# Nanobody replacements against a Clostridium MazG-like protein

The target was a MazG-like family protein from Clostridium, possibly a single domain of it.

Target sequence: MDIKISLIENSINKIVSTALEQMEGTIKPTISKREGIVKLGTISEFILTLYEKAKENGINDNELEKIWDLKRKSDDNLQMLFEELYLD

Starting nanobody: QVQLVESGGGLVQAGGSLRLSCAASGYTSSIFFMGWYRQAPGKERELVAGIFLYSGRTYYADSVKGRFTISRDNAKNTVYLQMNSLKPEDTAVYYCAAFTISGSPEFYWGQGTQVTVSS

Backbone model:
Amino acid sequence: MDIKISLIENSINKIVSTALEQMEGTIKPTISKREGIVKLGTISEFILTLYEKAKENGINDNELEKIWDLKRKSDDNLQMLFEELYLD
Amino acid sequence: QVQLVESGGGLVQAGGSLRLSCAASGYTSSIFFMGWYRQAPGKERELVAGIFLYSGRTYYADSVKGRFTISRDNAKNTVYLQMNSLKPEDTAVYYCAAFTISGSPEFYWGQGTQVTVSS
């Protein structure tokens, strides 16, 4: 199965954009930090699934790294919330 | 569901070393953080050391910095606590903990392993 890199990249960018909008509302006082951890965890798992599917379908290492960078960014925010809530 | 199995506790002379192990099983892909907590008699359970599984970033209580090292084996979902230069005040039950982020985020705990440091 051939996978167009531009289609995968567009899908990831759209999903991350939507998630960042939800995280902005999630991180602001409108919802709790625990709720934010749940939402960011869901995003992180989704990006991992995309990474695994792209790898199975032979996407080159440069594009795989772009997907992984999206996961790193999401997980950095998740780690910050976890530290504030549980590790002070 | 995540299950945690600890091993490596025991009796040791002050100045000695022990290595604790914690093997995670079940739905381990949801684990975001693993750590070691300890509870001495009459005291609150406290975080000793922790590691974030995606970043590898570690945290240590001030009382153990320079003496304890947390590490991981990604292939086996196992974390280790190397405890050097042990002191009588390190005597406690040591618990492995894992925090999951998928579905219902929560801590999972092992059964605990006794560490006793004699003077």
């Amino acid at each position: 199965m051939d996978i167009k890199i531009s289609l995968i990249e567009n899908s990831i960018n759209k999903i991350v954009s939507t998630a960042l909008e939800q995280m902005e509302g999630t991180i602001k006082p409108t919802i709790s930090k625990r709720e934010g951890i749940v939402k960011l965890g869901t995003i992180s798992e989704f990006i991992l699934t995309l990474y695994e599917k792209a790898k199975e379908n032979g996407i080159n290492d440069n594009e795989l790294e772009k997907i992984w960078d999206l996961k790193r960014k999401s997980d950095d925010n998740l780690q910050m919330l976890f530290e504030e809530l549980y590790l002070d | 569901q995540v299950q945690l199995v600890e091993s490596g506790g025991g009796l040791v002379q002050a100045g000695g070393s022990l290595r604790l192990s914690c093997a995670a099983s079940g739905y381990t892909s949801s684990i975001f953080f693993m750590g070691w907590y300890r509870q001495a008699p009459g005291k609150e359970r406290e975080l000793v050391a922790g590691i974030f599984l995606y970043s590898g970033r570690t945290y240590y209580a001030d009382s153990v910095k320079g003496r304890f090292t947390i590490s991981r084996d990604n292939a086996k979902n196992t974390v280790y606590l190397q405890m050097n230069s042990l002191k009588p005040e390190d005597t406690a039950v040591y618990y492995c903990a894992a925090f999951t982020i998928s579905g219902s985020p929560e801590f999972y705990w092992g059964q605990g392993t006794q560490v006793t440091v004699s003077s």

The site was helical, with target residues Arg34, Ile37, Val38, Gly41, Ser44 and Glu45 in one stretch and Asp75, Asp76, Leu78, Gln79, Phe82, Glu83, Tyr86 and Leu87 in another. Every structure and binding effect here was predicted from computer models, not measured. All replacements were in the nanobody, numbered sequentially along its chain, whose binding loops are CDR1, CDR2 and CDR3.

## The aromatic contacts and the Leu87 edge

Round 1 changed phenylalanine 32 to arginine and phenylalanine 107 to tyrosine. Phe32, in CDR1, had packed against the target's Leu78 and Gln79, and Phe107, in CDR3, against its Phe82 and Tyr86. The modelled interface deteriorated, and no reliable pose emerged. Added charge or polarity may have suited these largely nonpolar contacts poorly.

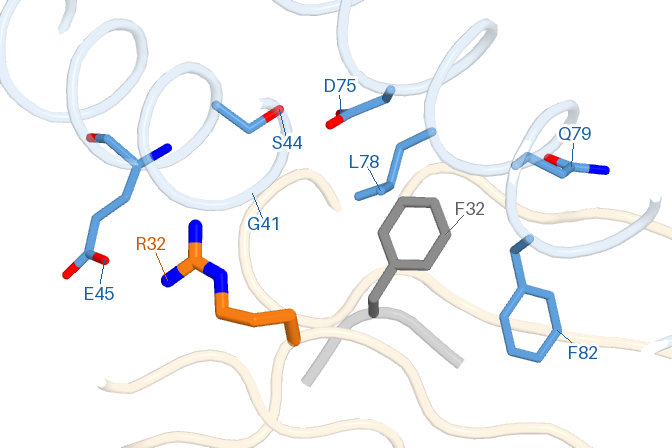
Phenylalanine 32 to arginine near the target's Leu78 and Gln79, with the old side chain gray, the new one orange and target residues blue. Dashes in these pictures mark polar contacts in a single prediction; the text follows the consensus of the predictions, so the two can differ.

Round 2 took tyrosine 59 to histidine in CDR2, where the tyrosine had rested on the target's Leu87. This improved the modelled interface and became the running best. His59 only grazed Leu87, so the contacts did not explain the gain.

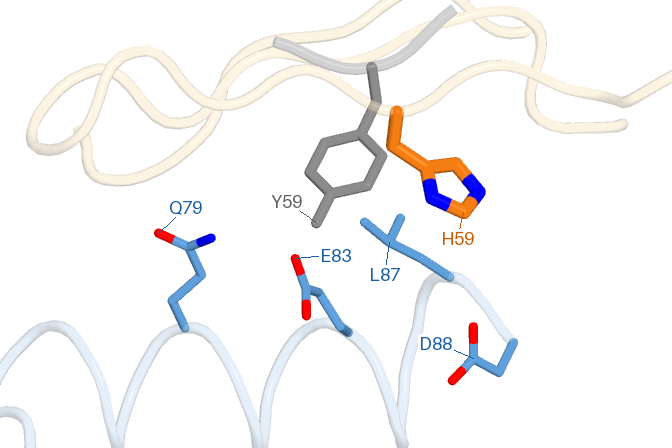
Tyrosine 59 to histidine, beside the target's Glu83 and Leu87.

## The loops around Arg34, Leu78 and Gln79

Round 3 combined serine 55 to asparagine, serine 104 to asparagine and proline 105 to alanine. Ser55 had hydrogen-bonded to the target's Gln79, and Ser104 had no stable contact. Pro105 had packed on the target's Val38 and bonded to Arg34 through the backbone. The modelled interface improved greatly, and all three were carried forward. Asn55 kept the Gln79 bond, while Asn104 and Ala105 both made backbone hydrogen bonds with Arg34. Removing proline's constraint may have let CDR3 settle better, though no replacement was tested alone.

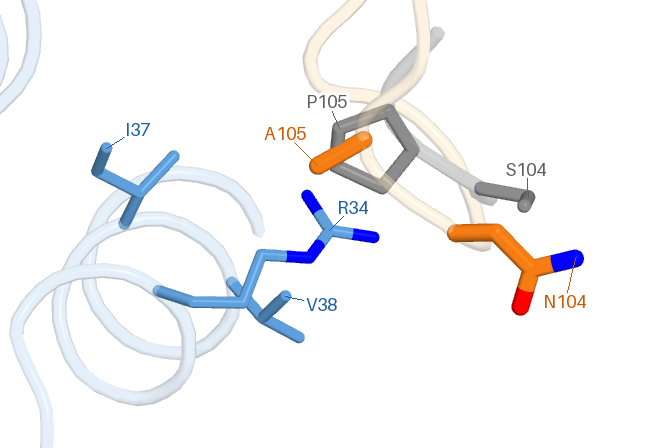
Proline 105 to alanine and serine 104 to asparagine, near the target's Arg34 and Val38.

In round 4, the replacements were serine 30 to glycine, phenylalanine 32 to leucine and isoleucine 101 to glycine. On the target, Ser30 had brushed Glu45, Phe32 had covered Asp75, Leu78 and Gln79, and Ile101 had packed on Gly41 and Leu78. A large deterioration of the modelled interface followed. Gly30 had no lasting contact, Leu32 retained only Leu78, and Gly101 merely skimmed the target's Ile37, Val38 and Gly41. The smaller residues probably left space unfilled.

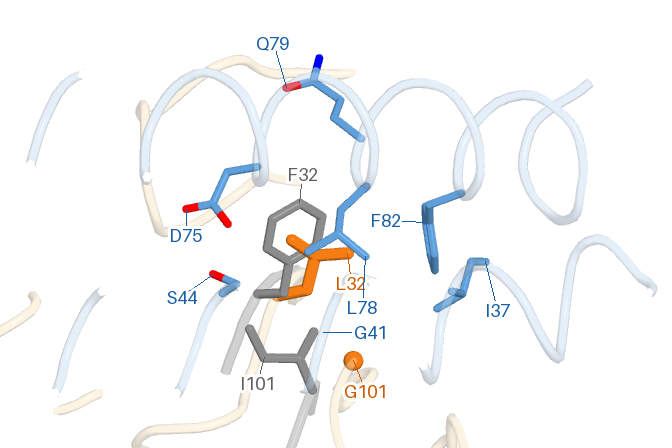
Phenylalanine 32 to leucine and isoleucine 101 to glycine, around the target's Gly41, Leu78 and Gln79.

Round 5 paired phenylalanine 52 to isoleucine with threonine 100 to valine. Phe52, in CDR2, had spanned the target's Gln79, Phe82, Glu83 and Leu87, whereas Thr100 had no persistent contact. The modelled interface improved, making this the running best. Ile52 touched only Gln79 and Phe82, and Val100 still had no steady partner. Elsewhere, Ser30 gained a hydrogen bond to the target's Glu45, Phe32 reached its Phe82, and Arg57 formed a salt bridge with its Glu83, while framework Leu47 left Leu87. The pair may have helped the neighbouring residues seat themselves.

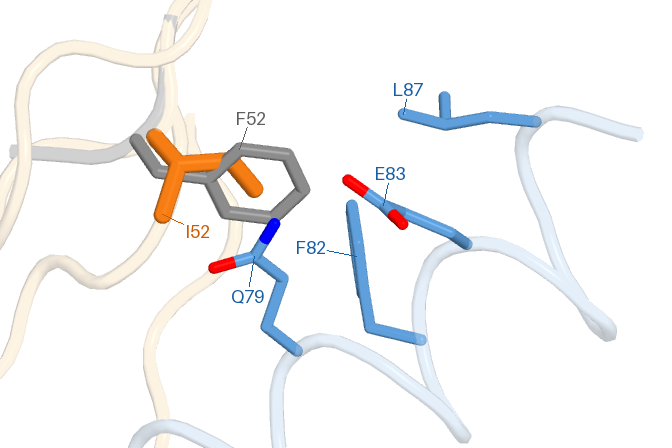
Phenylalanine 52 to isoleucine, facing the target's Gln79, Phe82, Glu83 and Leu87.

## The Phe82 patch and its polar border

Round 6 changed phenylalanine 99 to arginine, at a CDR3 position that had packed against the target's Ile37, Phe82 and Tyr86. The modelled interface deteriorated sharply, with no dependable pose. That hydrophobic patch probably needed the ring and offered nothing to balance a charge.

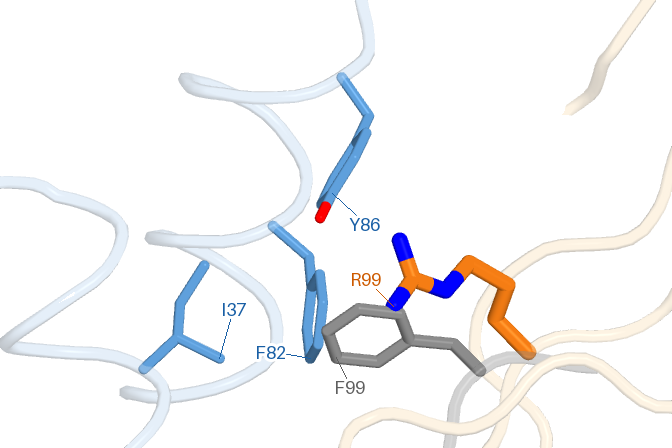
Phenylalanine 99 to arginine, among the target's Ile37, Phe82 and Tyr86.

Round 7 brought tyrosine 54 to threonine and phenylalanine 107 to methionine. Tyr54, in CDR2, had packed on the target's Asp75 and Gln79 and hydrogen-bonded to Asp76, Gln79 and the backbone of both aspartates. Phe107 had lain against the target's Phe82 and Tyr86. Together they made the modelled interface deteriorate markedly. Met107 kept both partners, but Thr54 only packed on Asp75, which Phe32 no longer touched. Threonine was probably too short to make the tyrosine's bonds.

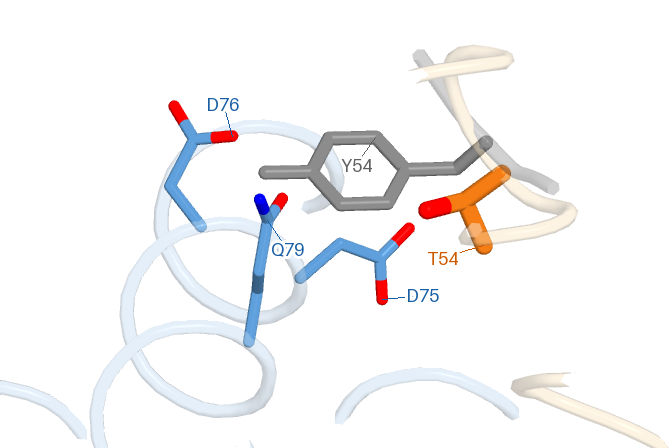
Tyrosine 54 to threonine, beside the target's Asp75, Asp76 and Gln79.

Round 8 introduced isoleucine 52 to proline, serine 102 to leucine and alanine 105 to arginine. On the target, Ile52 had packed on Gln79 and Phe82, Ser102 had grazed Glu45, and Ala105 had touched Val38 and made a backbone bond with Arg34. The modelled interface deteriorated badly and could not be placed with confidence. Proline may have distorted CDR2, or the new arginine may have been repelled by Arg34.

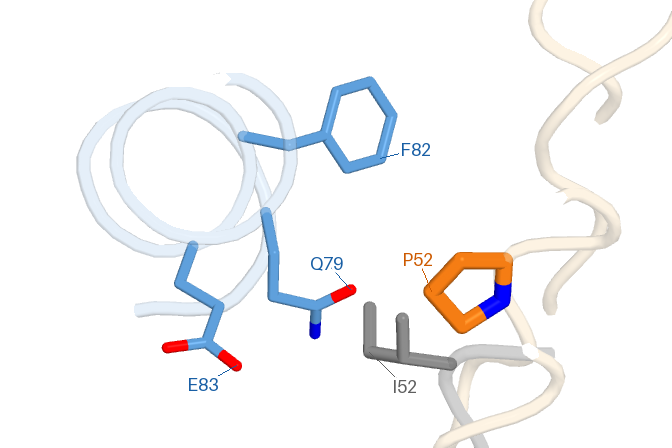
Isoleucine 52 to proline, near the target's Gln79, Phe82 and Glu83.

Round 9 took phenylalanine 99 to leucine and phenylalanine 107 to leucine. Both rings had contacted the target's Phe82 and Tyr86, and Phe99 also its Ile37. The result was a large deterioration of the modelled interface and an uncertain pose. Hydrophobicity alone seemed insufficient at one or both positions.

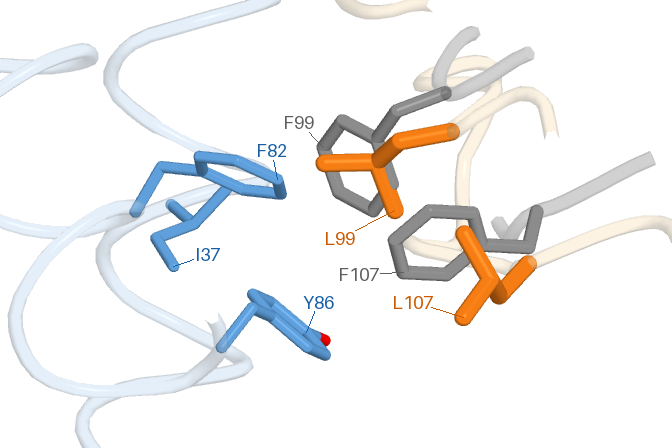
Phenylalanine 99 to leucine and phenylalanine 107 to leucine, against the target's Ile37, Phe82 and Tyr86.

Round 10 joined isoleucine 52 to leucine with histidine 59 to tyrosine. Ile52 had packed on the target's Gln79 and Phe82, while His59 by now lay against its Glu83 and Leu87, hydrogen-bonding to the glutamate. The modelled interface was essentially unchanged, and the running best stood. Both new residues reproduced those contacts, suggesting tolerance of similar side chains and a histidine advantage that depended on its surroundings.

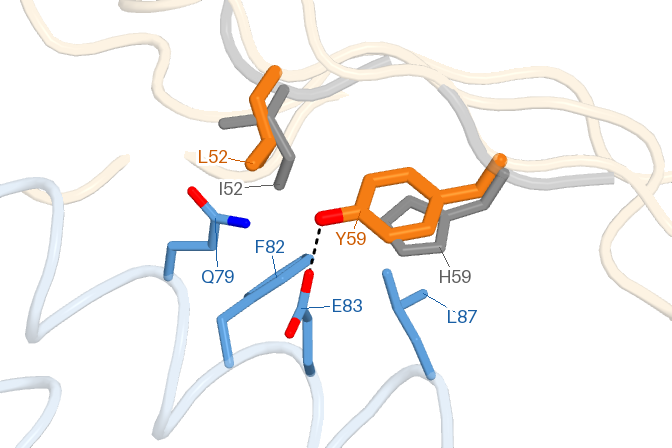
Histidine 59 to tyrosine and isoleucine 52 to leucine, along the target's Gln79, Phe82, Glu83 and Leu87.

Round 11 tested phenylalanine 99 to leucine alone, replacing the ring that met the target's Ile37, Phe82 and Tyr86. The modelled interface deteriorated severely, leaving no trustworthy pose. This replacement was thus enough to account for round 9, probably because leucine lacks a broad, flat face to lay against the target's rings.

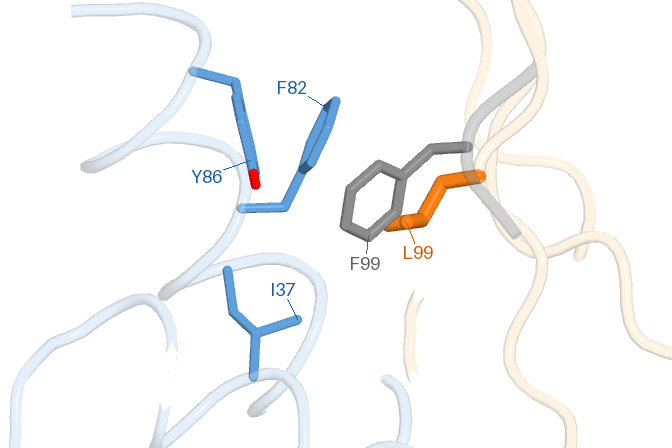
Phenylalanine 99 to leucine, with the target's Ile37, Phe82 and Tyr86.

## The surface from Glu45 to Asp76

Round 12 combined phenylalanine 32 to arginine, serine 102 to tryptophan and phenylalanine 107 to tryptophan. On the target, Phe32 had packed on Asp75, Leu78, Gln79 and Phe82, Ser102 had brushed Glu45, and Phe107 had met Phe82 and Tyr86. The modelled interface deteriorated greatly, without a credible pose. Loss of the Phe32 ring or crowding by the tryptophans could have been responsible.

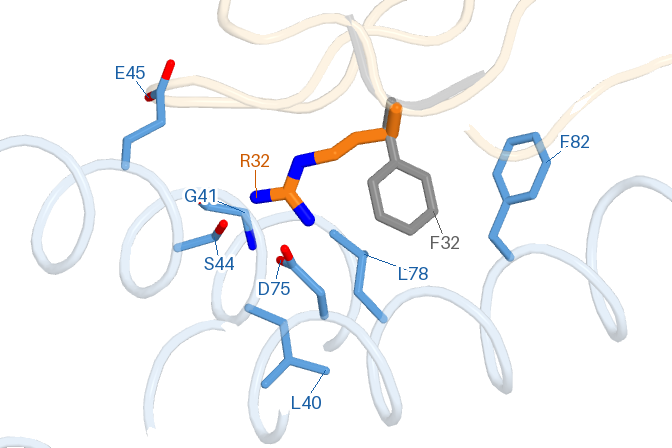
Phenylalanine 32 to arginine, with the variant laid onto the earlier design's pose, near the target's Glu45, Asp75, Leu78 and Phe82.

Round 13 changed only phenylalanine 32 to leucine, where the ring had spanned the target's Asp75, Leu78, Gln79 and Phe82. Deterioration of the modelled interface was large. Leu32 kept just Phe82. Although Ser102 gained a hydrogen bond to the target's Glu45, Tyr54 lost its bonds to Gln79 and the backbone of Asp75 and Asp76. The ring therefore seemed both to cover the helix and to support Tyr54.

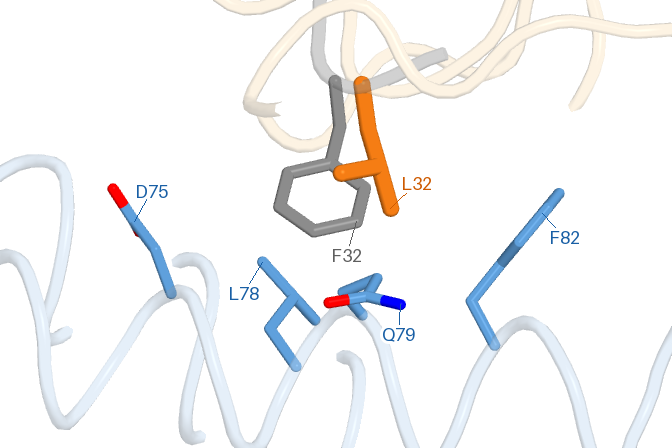
Phenylalanine 32 to leucine, over the target's Asp75, Leu78, Gln79 and Phe82.

In round 14, serine 30 to tyrosine accompanied tyrosine 54 to lysine. Ser30 had hydrogen-bonded to the target's Glu45, and Tyr54 to its Asp75, Asp76 and Gln79. The modelled interface deteriorated substantially. Tyr30 only packed on Glu45. Lys54 formed a salt bridge with Asp76 and still bonded to Gln79, but lacked the backbone bonds. Phe32 also lost the target's Asp75, and Ile101 its Gly41. Charge pairing apparently could not offset these losses.

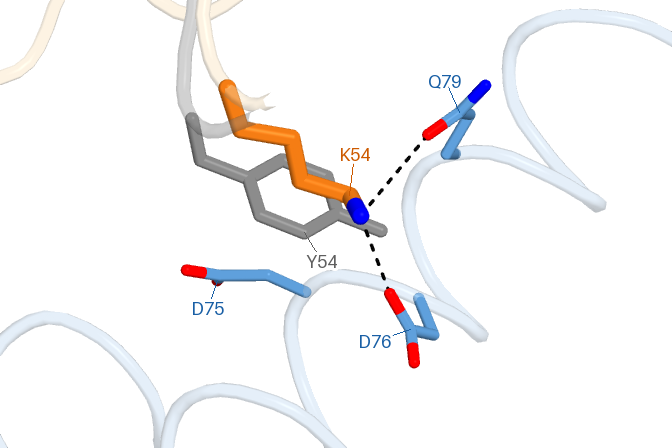
Tyrosine 54 to lysine, near the target's Asp75, Asp76 and Gln79.

Round 15 took isoleucine 101 to arginine, in place of a CDR3 side chain that had packed on the target's Gly41 and Leu78. The modelled interface deteriorated strongly. Arg101 retained both contacts but came close to the target's Lys71, and Phe32 lost Asp75. Repulsion between like charges and a poorer nonpolar fit were plausible causes.

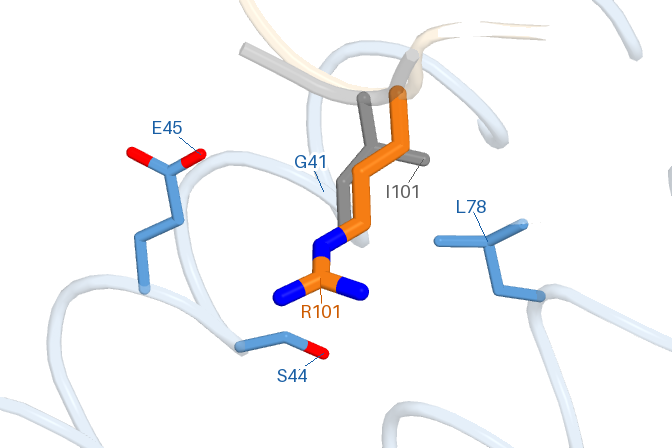
Isoleucine 101 to arginine, near the target's Gly41, Glu45 and Leu78.

## The flanks at Val38 and Asp75

Round 16 paired phenylalanine 32 to isoleucine with glycine 103 to isoleucine. Phe32 had covered the target's Asp75, Leu78, Gln79 and Phe82, and Gly103 had just reached its Val38. The modelled interface deteriorated steeply, and no convincing pose was found. The missing ring was a likely cause, though replacing glycine may also have strained CDR3.

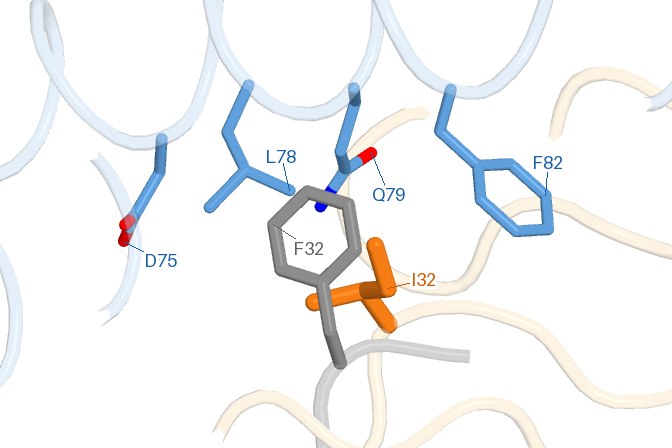
Phenylalanine 32 to isoleucine, facing the target's Asp75, Leu78, Gln79 and Phe82.

Round 17 made tyrosine 54 to arginine, asparagine 104 to serine and alanine 105 to proline. Tyr54 had bonded to the target's Asp75, Asp76 and Gln79. Asn104 and Ala105 had made backbone bonds with its Arg34, and Ala105 had touched Val38. The modelled interface deteriorated. Ser104 and Pro105 still bonded to Arg34, and Arg54 made a salt bridge with Asp76 and a bond to Gln79. However, the aspartates' backbone bonds disappeared, as did the contacts of Ser30 with Glu45, Phe32 with Asp75 and Ile101 with Gly41. Again, a salt bridge seemed insufficient compensation.

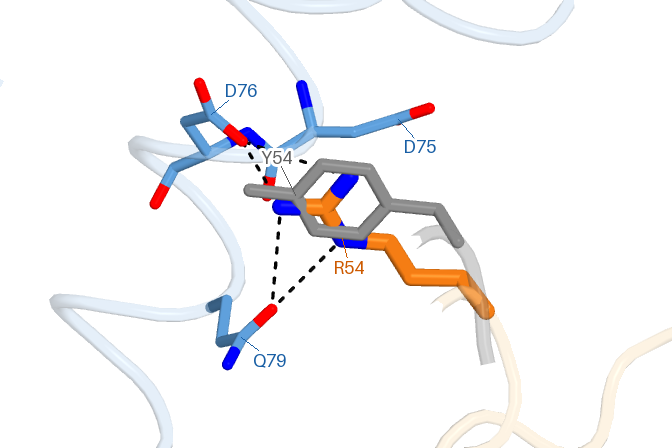
Tyrosine 54 to arginine, beside the target's Asp75, Asp76 and Gln79.

## The whole interface

The overall best came from round 5 and carried Ile52, Asn55, His59, Val100, Asn104 and Ala105. Its modelled interface was confidently placed and greatly improved over the start.

Final nanobody: QVQLVESGGGLVQAGGSLRLSCAASGYTSSIFFMGWYRQAPGKERELVAGIILYNGRTHYADSVKGRFTISRDNAKNTVYLQMNSLKPEDTAVYYCAAFVISGNAEFYWGQGTQVTVSS

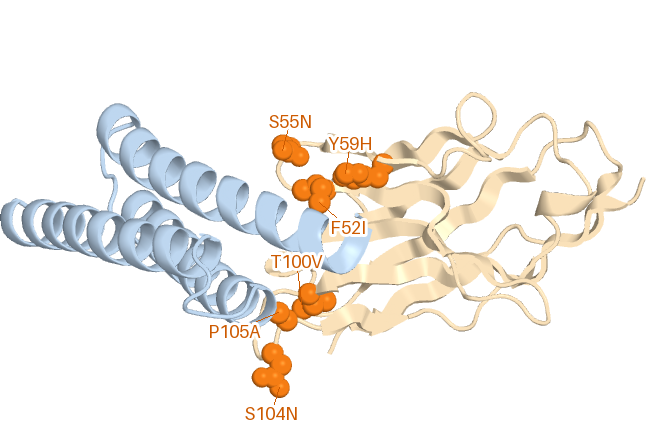
The final complex, with the target pale blue, the nanobody pale orange and side chains that differ from the start as orange spheres.

The predictions favored an aromatic core in the binder: Phe99 on the target's Ile37, Phe82 and Tyr86, and Phe32 across its Asp75, Leu78, Gln79 and Phe82. Even leucine was a poor substitute at either position. Phe33 and Phe107 completed the cover of Phe82, although Phe33 was never varied and Phe107 never alone. Nonpolar Ile101 suited the target's Gly41 and Leu78, and position 52 accommodated isoleucine or leucine.

Around that core, the models favored Tyr54 bonding near the target's Asp75 and Asp76, Asn55 at Gln79, Arg57 and histidine or tyrosine 59 at Glu83, Ser30 at Glu45, and backbone bonds from Asn104 and Ala105 to Arg34. Most of these preferences came from combined replacements or contacts alone. The predictions argued against shrinking the core rings, placing arginine at binder positions 32, 99 or 101, and trading Tyr54's hydrogen bonds for a salt bridge.